# Side-chain swaps in a nanobody against a bacterial SRPBCC family protein

The starting design is a nanobody modelled against a bacterial SRPBCC family protein, with its long CDR3 loop lying across a helix, the loop that follows and an adjoining strand. All structures and outcomes described here are computed, and none is measured.

Target sequence: MSPIKITRTINSPANIVFNTVADISQFSEAIPHITKVEFLTDQKSGVGTRFIETRLMRGKEASTELEVTEYVENERIRLVTDNHGSVWDTVFTVSQQGEKTELVMIMDSKPYKLIPKLTYPLIKGIIAKAVESDMDSVKQFCEQKVSD

Starting design: EVQLVESGGGVVQPGGSLRLSCAASGFTLSRYHMYWYRQAAGIERELIAAIAPWGNLVYVDSVKGRFTISRDNSENTMYLQMNSLRAEDTGLYYCARKRRVRSGEDLSRDNLYSWGQGTLVTVSS

Co-folded model of the target and the binder:
Amino acid sequence: MSPIKITRTINSPANIVFNTVADISQFSEAIPHITKVEFLTDQKSGVGTRFIETRLMRGKEASTELEVTEYVENERIRLVTDNHGSVWDTVFTVSQQGEKTELVMIMDSKPYKLIPKLTYPLIKGIIAKAVESDMDSVKQFCEQKVSD
Amino acid sequence: EVQLVESGGGVVQPGGSLRLSCAASGFTLSRYHMYWYRQAAGIERELIAAIAPWGNLVYVDSVKGRFTISRDNSENTMYLQMNSLRAEDTGLYYCARKRRVRSGEDLSRDNLYSWGQGTLVTVSS
Repeated sequence: MSPIKITRTINSPANIVFNTVADISQFSEAIPHITKVEFLTDQKSGVGTRFIETRLMRGKEASTELEVTEYVENERIRLVTDNHGSVWDTVFTVSQQGEKTELVMIMDSKPYKLIPKLTYPLIKGIIAKAVESDMDSVKQFCEQKVSD
Repeated sequence: EVQLVESGGGVVQPGGSLRLSCAASGFTLSRYHMYWYRQAAGIERELIAAIAPWGNLVYVDSVKGRFTISRDNSENTMYLQMNSLRAEDTGLYYCARKRRVRSGEDLSRDNLYSWGQGTLVTVSS
């Protein structure tokens, strides 16, 4: 199965864009559907940080534990979760493109149980739509910060 | 002191329309992410719509095409126009303001938002 890849060009410096996606609390501010963040580690950033993120889905909360597995300041963050019989692997990469920043999100899913293997094509479309919305929110959040 | 006061709720038949208002005081509404949530009996609050400071609109799929969020910055008031109402739209409707967040902060629904008291919408034949 091919991964979900979404790109946005953002009128904001790379450090602001990176901090928006890589600072776990700031990401929750930018995303309307995130309603809770609970850190499980004393560290709040960098490799090994673990947290529970809660999102509202159809009026119900869904919680996911995530771990930061790669962190390169102002360039790259990778987050991994095991959820509902699939391993989800998300990478955000930023690169300065003149006065703008290119933000790329790549999300891969590796189902290992039967039901997720069978339902993944339908779920991928739903997830892709949701993360397109998240990326739009990040773009607008970053661009509002610069205008401030 | 941040205050949010919802109004405009009432009883309406299926297919009808209502317009909810959220009057804000103690802050400039257009500088914050603003939300409409609803809560049916026995169910947790669900997000239905949001408006960003820069004007972008977010809707959940169940209301898209039927509900419209807007604001009037001169009145410091946010609105929710609800058309083609259905029985499942019955509930308590809250407006909410998302606060600005500090790095590394634990967040919960209670500390992420400031909430209004709610206005009741009942859709019944």

Numbering is sequential along each chain and follows no antibody scheme. Between Lys98 and Leu112, CDR3 mainly contacts the target segment from Asp23 to Phe39. Elsewhere, binder Tyr35 rests on target Pro32, binder Trp54 on target Gln140, and framework Leu47 on target Leu56. Each candidate is made from the running best, initially this design, and compared with it.

## Asp106Tyr

The binder bearing Asp106Tyr is predicted to stick to the target far worse than the running best. Asp106, in CDR3, hydrogen-bonds to the backbone of target Phe39, whereas the tyrosine candidate cannot be placed reliably. A bulky ring probably cannot reproduce the short carboxylate's approach to the strand.

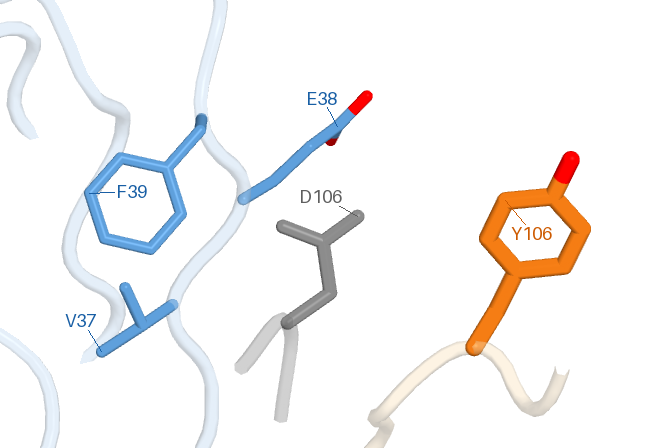
Asp106Tyr laid onto the earlier pose near target Val37, Glu38 and Phe39, with the old side chain gray, the new one orange and target residues blue. Dashes in these pictures mark polar contacts in a single prediction; the description keeps to bonds found in a majority of the models.

## Leu107Asp

With Leu107Asp installed, the nanobody is expected to prove an inferior binder. Leu107, in CDR3, lies against target Ser25 and Val37 and pairs its backbone with that of Val37. The candidate's pose is uncertain, but burying a charge where a nonpolar side chain sat is likely to be costly.

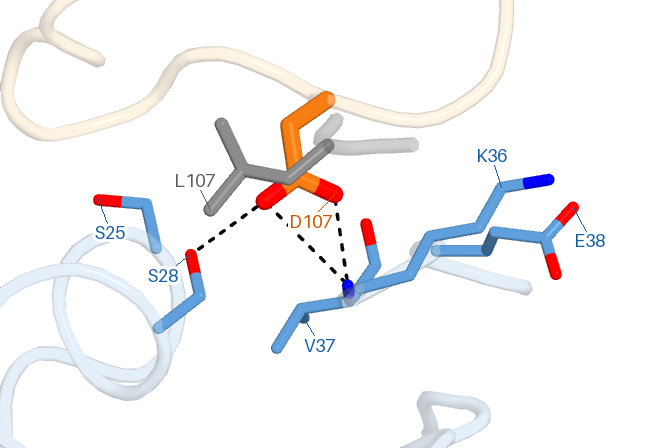
Leu107Asp beside target Ser25, Ser28 and Val37.

## Val101Ser

With Val101Ser in place, predicted engagement of the target is far weaker than with the running best. Val101, in CDR3, leans on target Ser25 and Glu29 while its backbone hydrogen-bonds to Gln26 and Glu29. Serine yields no dependable pose. It could make the same backbone bonds, so lost packing or an altered loop shape is the likelier cause.

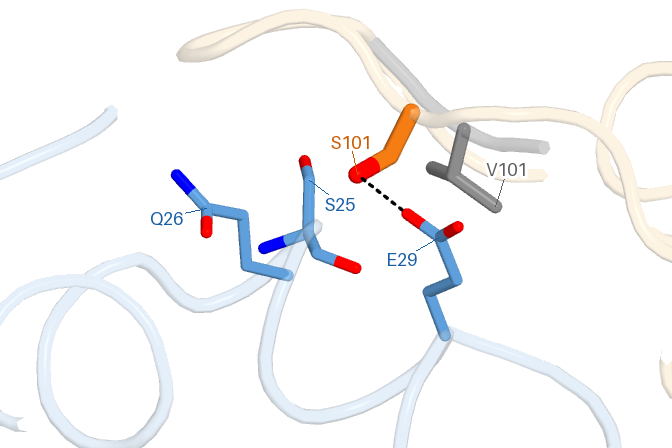
Val101Ser beside target Ser25, Gln26 and Glu29.

## Trp54Met+Lys98Glu

The binder bearing Trp54Met+Lys98Glu is computed to hold the target far less well than the running best. Trp54, in CDR2, covers target Gln140. Lys98, in CDR3, lies along target Glu29 and donates hydrogen bonds to the backbone of Ser28 and Ile31. Glutamate cannot donate these bonds and may repel Glu29, although without a trustworthy pose or separate swaps the loss cannot be apportioned.

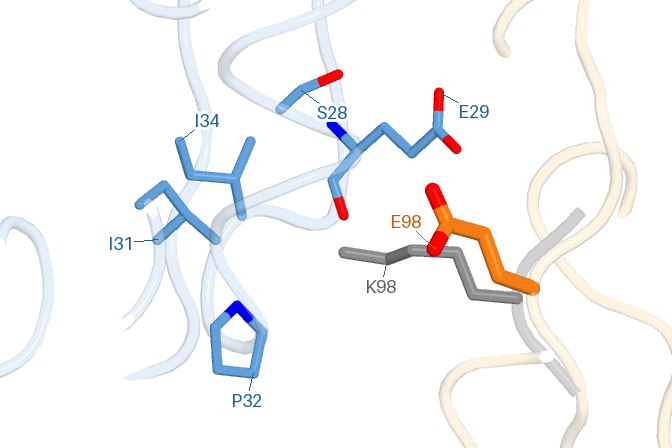
Lys98Glu laid onto the earlier pose, near target Ser28, Glu29 and Ile31.

## Ser103Tyr+Arg109Tyr

Once Ser103Tyr+Arg109Tyr is installed, the prediction is for a greatly inferior binder. In CDR3, Ser103 hydrogen-bonds to target Asp23 and Arg109 forms a salt bridge with target Glu61. The candidate has no well-defined placement. Crowding at position 103, the lost charge at 109, or both could be responsible.

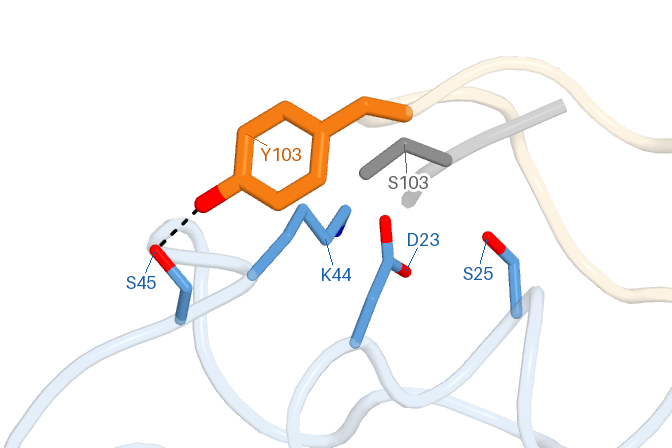
Ser103Tyr beside target Asp23, Ser25, Lys44 and Ser45.

## Asn56Glu+Val58Ile

With Asn56Glu+Val58Ile in place, the target is predicted to be engaged far better than by the running best. In CDR2, Asn56 has no steady contact and Val58 only grazes target His33. After the swaps, Glu56 brushes target Pro32, His33, Ser133 and Ser137, and Ile58 settles against Pro32 and His33.

Binder Asp61 also gains packing and a backbone hydrogen bond with target Gly59, and binder Arg100 meets target Gln26, while binder Val101 loses its packing and its bond to target Glu29. The longer side chains plausibly help CDR2 reach the target loop, but neither can be credited alone. Both are carried forward.

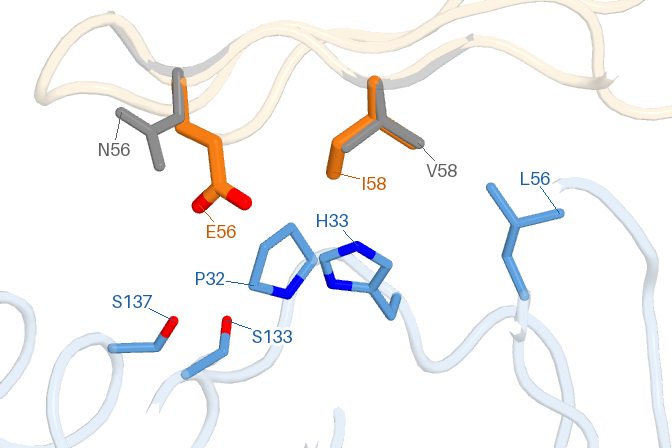
Asn56Glu+Val58Ile, with the old binder laid onto the new pose, near target Pro32, His33, Leu56, Ser133 and Ser137.

## His33Asn

The binder bearing His33Asn is predicted to stick better than the running best. The binder's His33, in CDR1, touches target Pro32 and hydrogen-bonds to the backbone of Ala30. Asparagine keeps the proline contact and bonds to the backbone of target Glu29 instead, while binder Trp54 gains contact with Pro32. A compact amide may fit this exposed backbone more easily than a ring. The swap is kept.

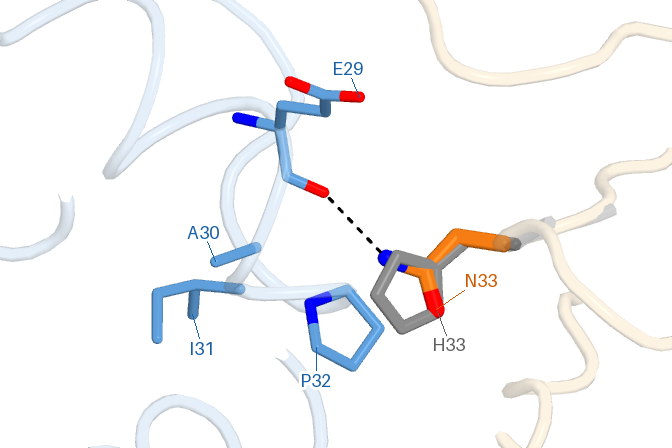
Binder His33Asn beside target Glu29, Ala30, Ile31 and Pro32.

## Trp54Thr

With Trp54Thr installed, the nanobody is expected to prove a superior binder. In the running best, Trp54 spans target Pro32, Ser137 and Gln140, of which threonine retains only Gln140. However, binder Ala52 now meets target Pro32, binder Asn33 adds a bond to the target's Ala30 backbone, and binder Arg31 reaches target Gln144, although binder Arg109 leaves target Lys36. Removing the indole seems to let CDR1 and CDR2 sit closer. This candidate becomes the running best.

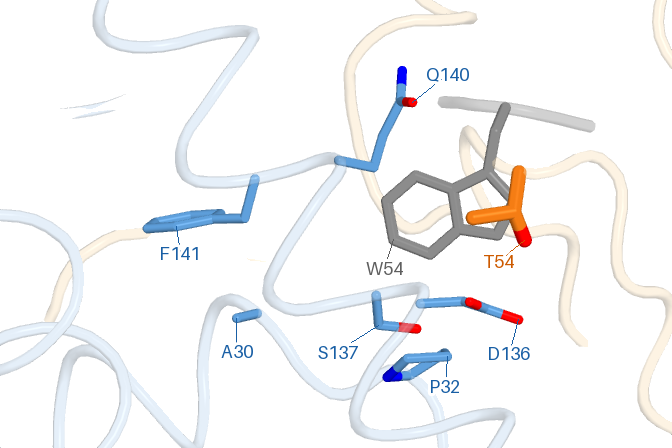
Trp54Thr beside target Pro32, Ser137 and Gln140.

## Tyr35Trp+Thr54Gln

With Tyr35Trp+Thr54Gln in place, modelled engagement falls far below that of the running best. Like tyrosine, Trp35 in CDR1 rests on target Pro32 and bonds to its backbone, and Gln54 adds a hydrogen bond to target Gln140. Despite further new bonds from CDR3, binder Ala52, Glu56 and Lys98 lose their contacts with target Pro32, Ser133 and Ile31, respectively. Extra bulk at either position may unseat these neighbours.

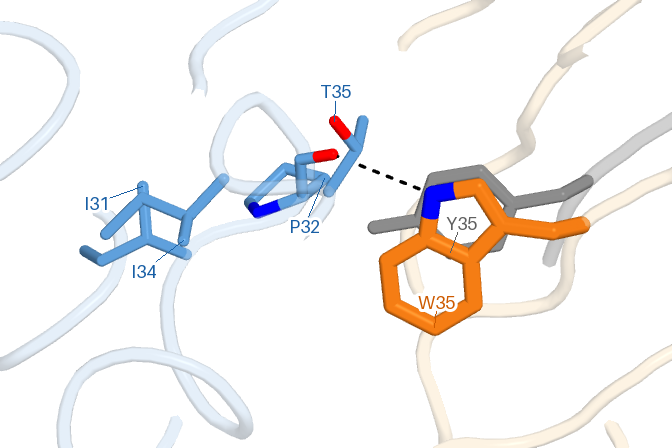
Tyr35Trp beside target Ile31, Pro32, Ile34 and Thr35.

## Ala52Leu

The binder bearing Ala52Leu is predicted to adhere far more weakly than the running best. Either side chain at this CDR2 position contacts target Pro32. With leucine, however, binder Asn33 loses its bonds to the target backbone at Glu29 and Ala30, and binder Thr54 leaves target Gln140. Leucine probably wedges the surfaces apart, and a new bond from binder Arg109 to target Thr35 does not compensate.

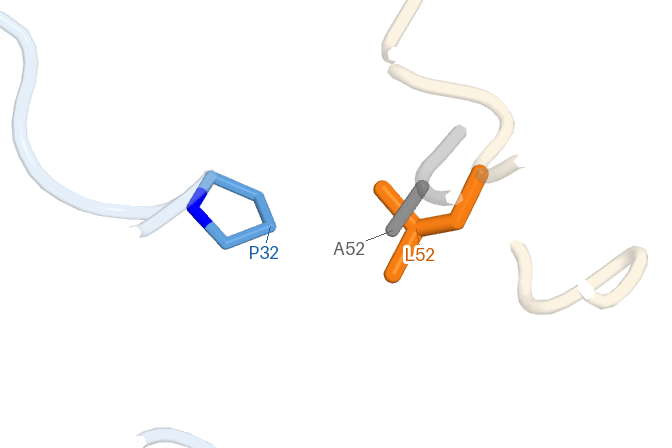
Ala52Leu beside target Pro32.

## Asn33His+Val101Ala

Installing Asn33His+Val101Ala is expected to give a much poorer binder. Histidine keeps contact with target Ala30 and Pro32 but lacks asparagine's bond to the Glu29 backbone. Ala101 packs against target Ser25, which valine now only skims, and its backbone bonds to Glu29. Meanwhile, binder Ala52 and Glu56 lose target Pro32 and Ser133. The result agrees with the earlier preference for Asn33, though alanine may contribute.

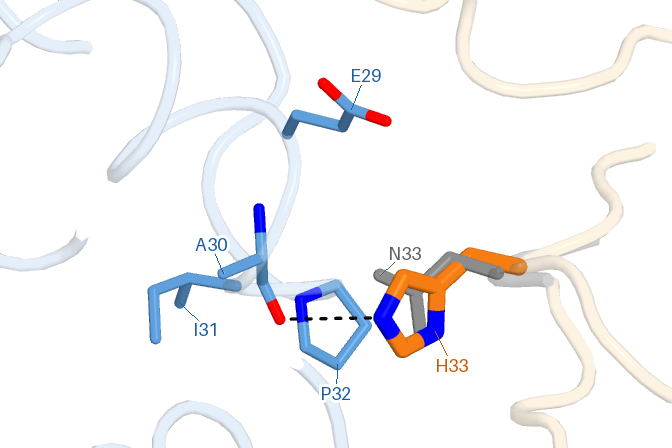
Asn33His beside target Glu29, Ala30, Ile31 and Pro32.

## Lys98Ile

With Lys98Ile in place, the target is predicted to be engaged far worse than by the running best. Lys98 here lies along target Glu29 and bonds to the backbone of Ser28, Ile31 and Ile34. Isoleucine offers no side-chain donor, and no reliable pose emerges. This single swap suggests that the ammonium group anchors the binder among the carbonyls at the helix's end.

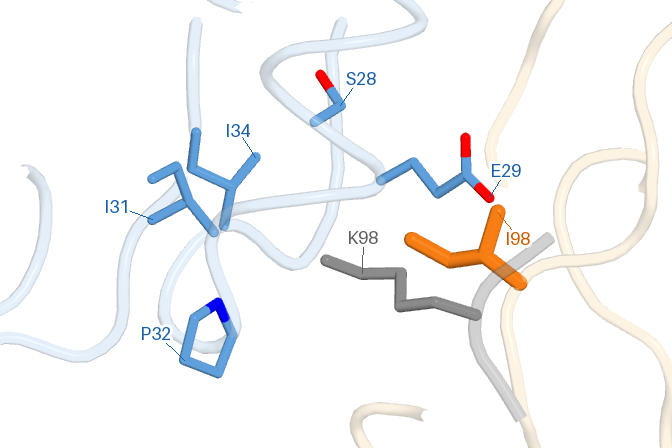
Lys98Ile laid onto the earlier pose, near target Ser28, Glu29, Ile31 and Ile34.

## Asn33Trp+Arg100Leu

The binder bearing Asn33Trp+Arg100Leu is computed to stick far worse than the running best. Tryptophan still touches target Pro32 but forfeits asparagine's bonds to the target backbone. In CDR3, Leu100 lies on target Ser25 and Gln26, giving up arginine's salt bridge with Glu29 along with its potentially repulsive approach to Lys145. Binder Arg31 and Ala52 also part from target Gln144 and Pro32. Lost polar pairing at either swapped position could explain the decline.

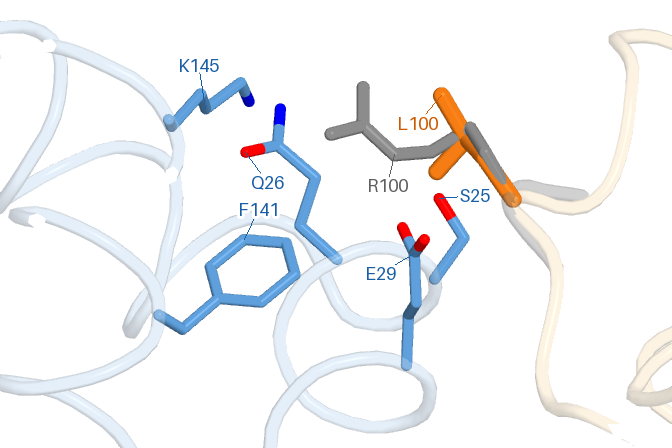
Arg100Leu beside target Ser25, Gln26, Glu29 and Lys145.

## Asn33Phe+Glu56Lys

With Asn33Phe+Glu56Lys installed, the nanobody is predicted to be a far inferior binder. Phenylalanine cannot make the bonds from Asn33 to target Glu29 and Ala30, and lysine reverses the charge of Glu56, which bonds to target Ser133. The modelled complex is too uncertain to show which matters more.

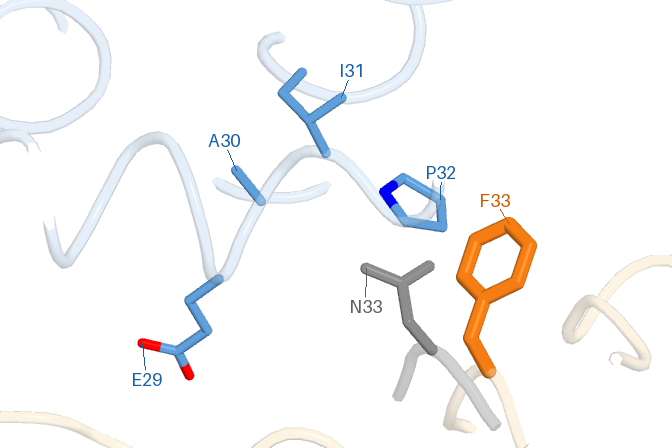
Asn33Phe beside target Glu29, Ala30, Ile31 and Pro32.

## Ile58Asn+Lys98Gln

With Ile58Asn+Lys98Gln in place, computed engagement is far poorer than with the running best. Asparagine replaces the nonpolar surface that Ile58 presents to target Pro32, His33 and Leu56. Glutamine can donate hydrogen bonds, but lacks the charge and reach that Lys98 brings to the target backbone. No convincing pose results, and either swap could account for the loss.

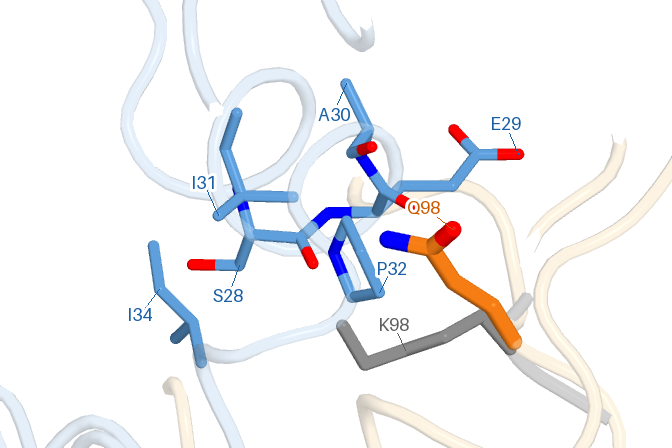
Lys98Gln laid onto the earlier pose, near target Ser28, Glu29, Ile31 and Ile34.

## His33Asn+Trp54Thr+Asn56Glu+Val58Ile

The best design overall carries these four swaps. Its interface is modelled with confidence, and it is predicted to bind far better than the starting design.

Final sequence: EVQLVESGGGVVQPGGSLRLSCAASGFTLSRYNMYWYRQAAGIERELIAAIAPTGELIYVDSVKGRFTISRDNSENTMYLQMNSLRAEDTGLYYCARKRRVRSGEDLSRDNLYSWGQGTLVTVSS

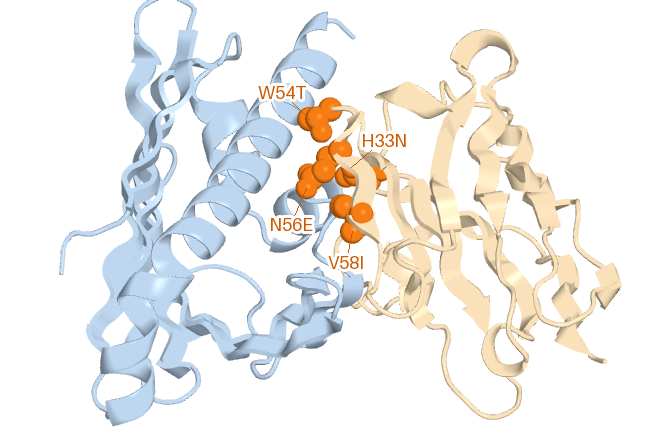
The whole final complex, with the target pale blue, the binder pale orange and side chains that differ from the start as orange spheres.

The predictions favor a binder that closely surrounds target Pro32 and donates hydrogen bonds to the nearby backbone. Binder Lys98, Asn33 and Tyr35 supply the donors, and nonpolar Ile58 covers target Pro32, His33 and Leu56. Small residues suit binder positions 52 and 54. Binder Glu56 reaches target Ser133, though its benefit is seen only together with Ile58.

In CDR3, the predictions favor nonpolar Leu107 against target Val37, and the best design retains salt bridges from Arg100 and Arg109 to target Glu29 and Glu61. Binder Val101 and Asp106 are worth keeping, although neither is prominent in the final interface. The predictions disfavor replacing Lys98, placing an acid at 107, using rings at 33, and adding bulk around target Pro32, where a larger side chain can keep its own contact while its neighbours lose theirs.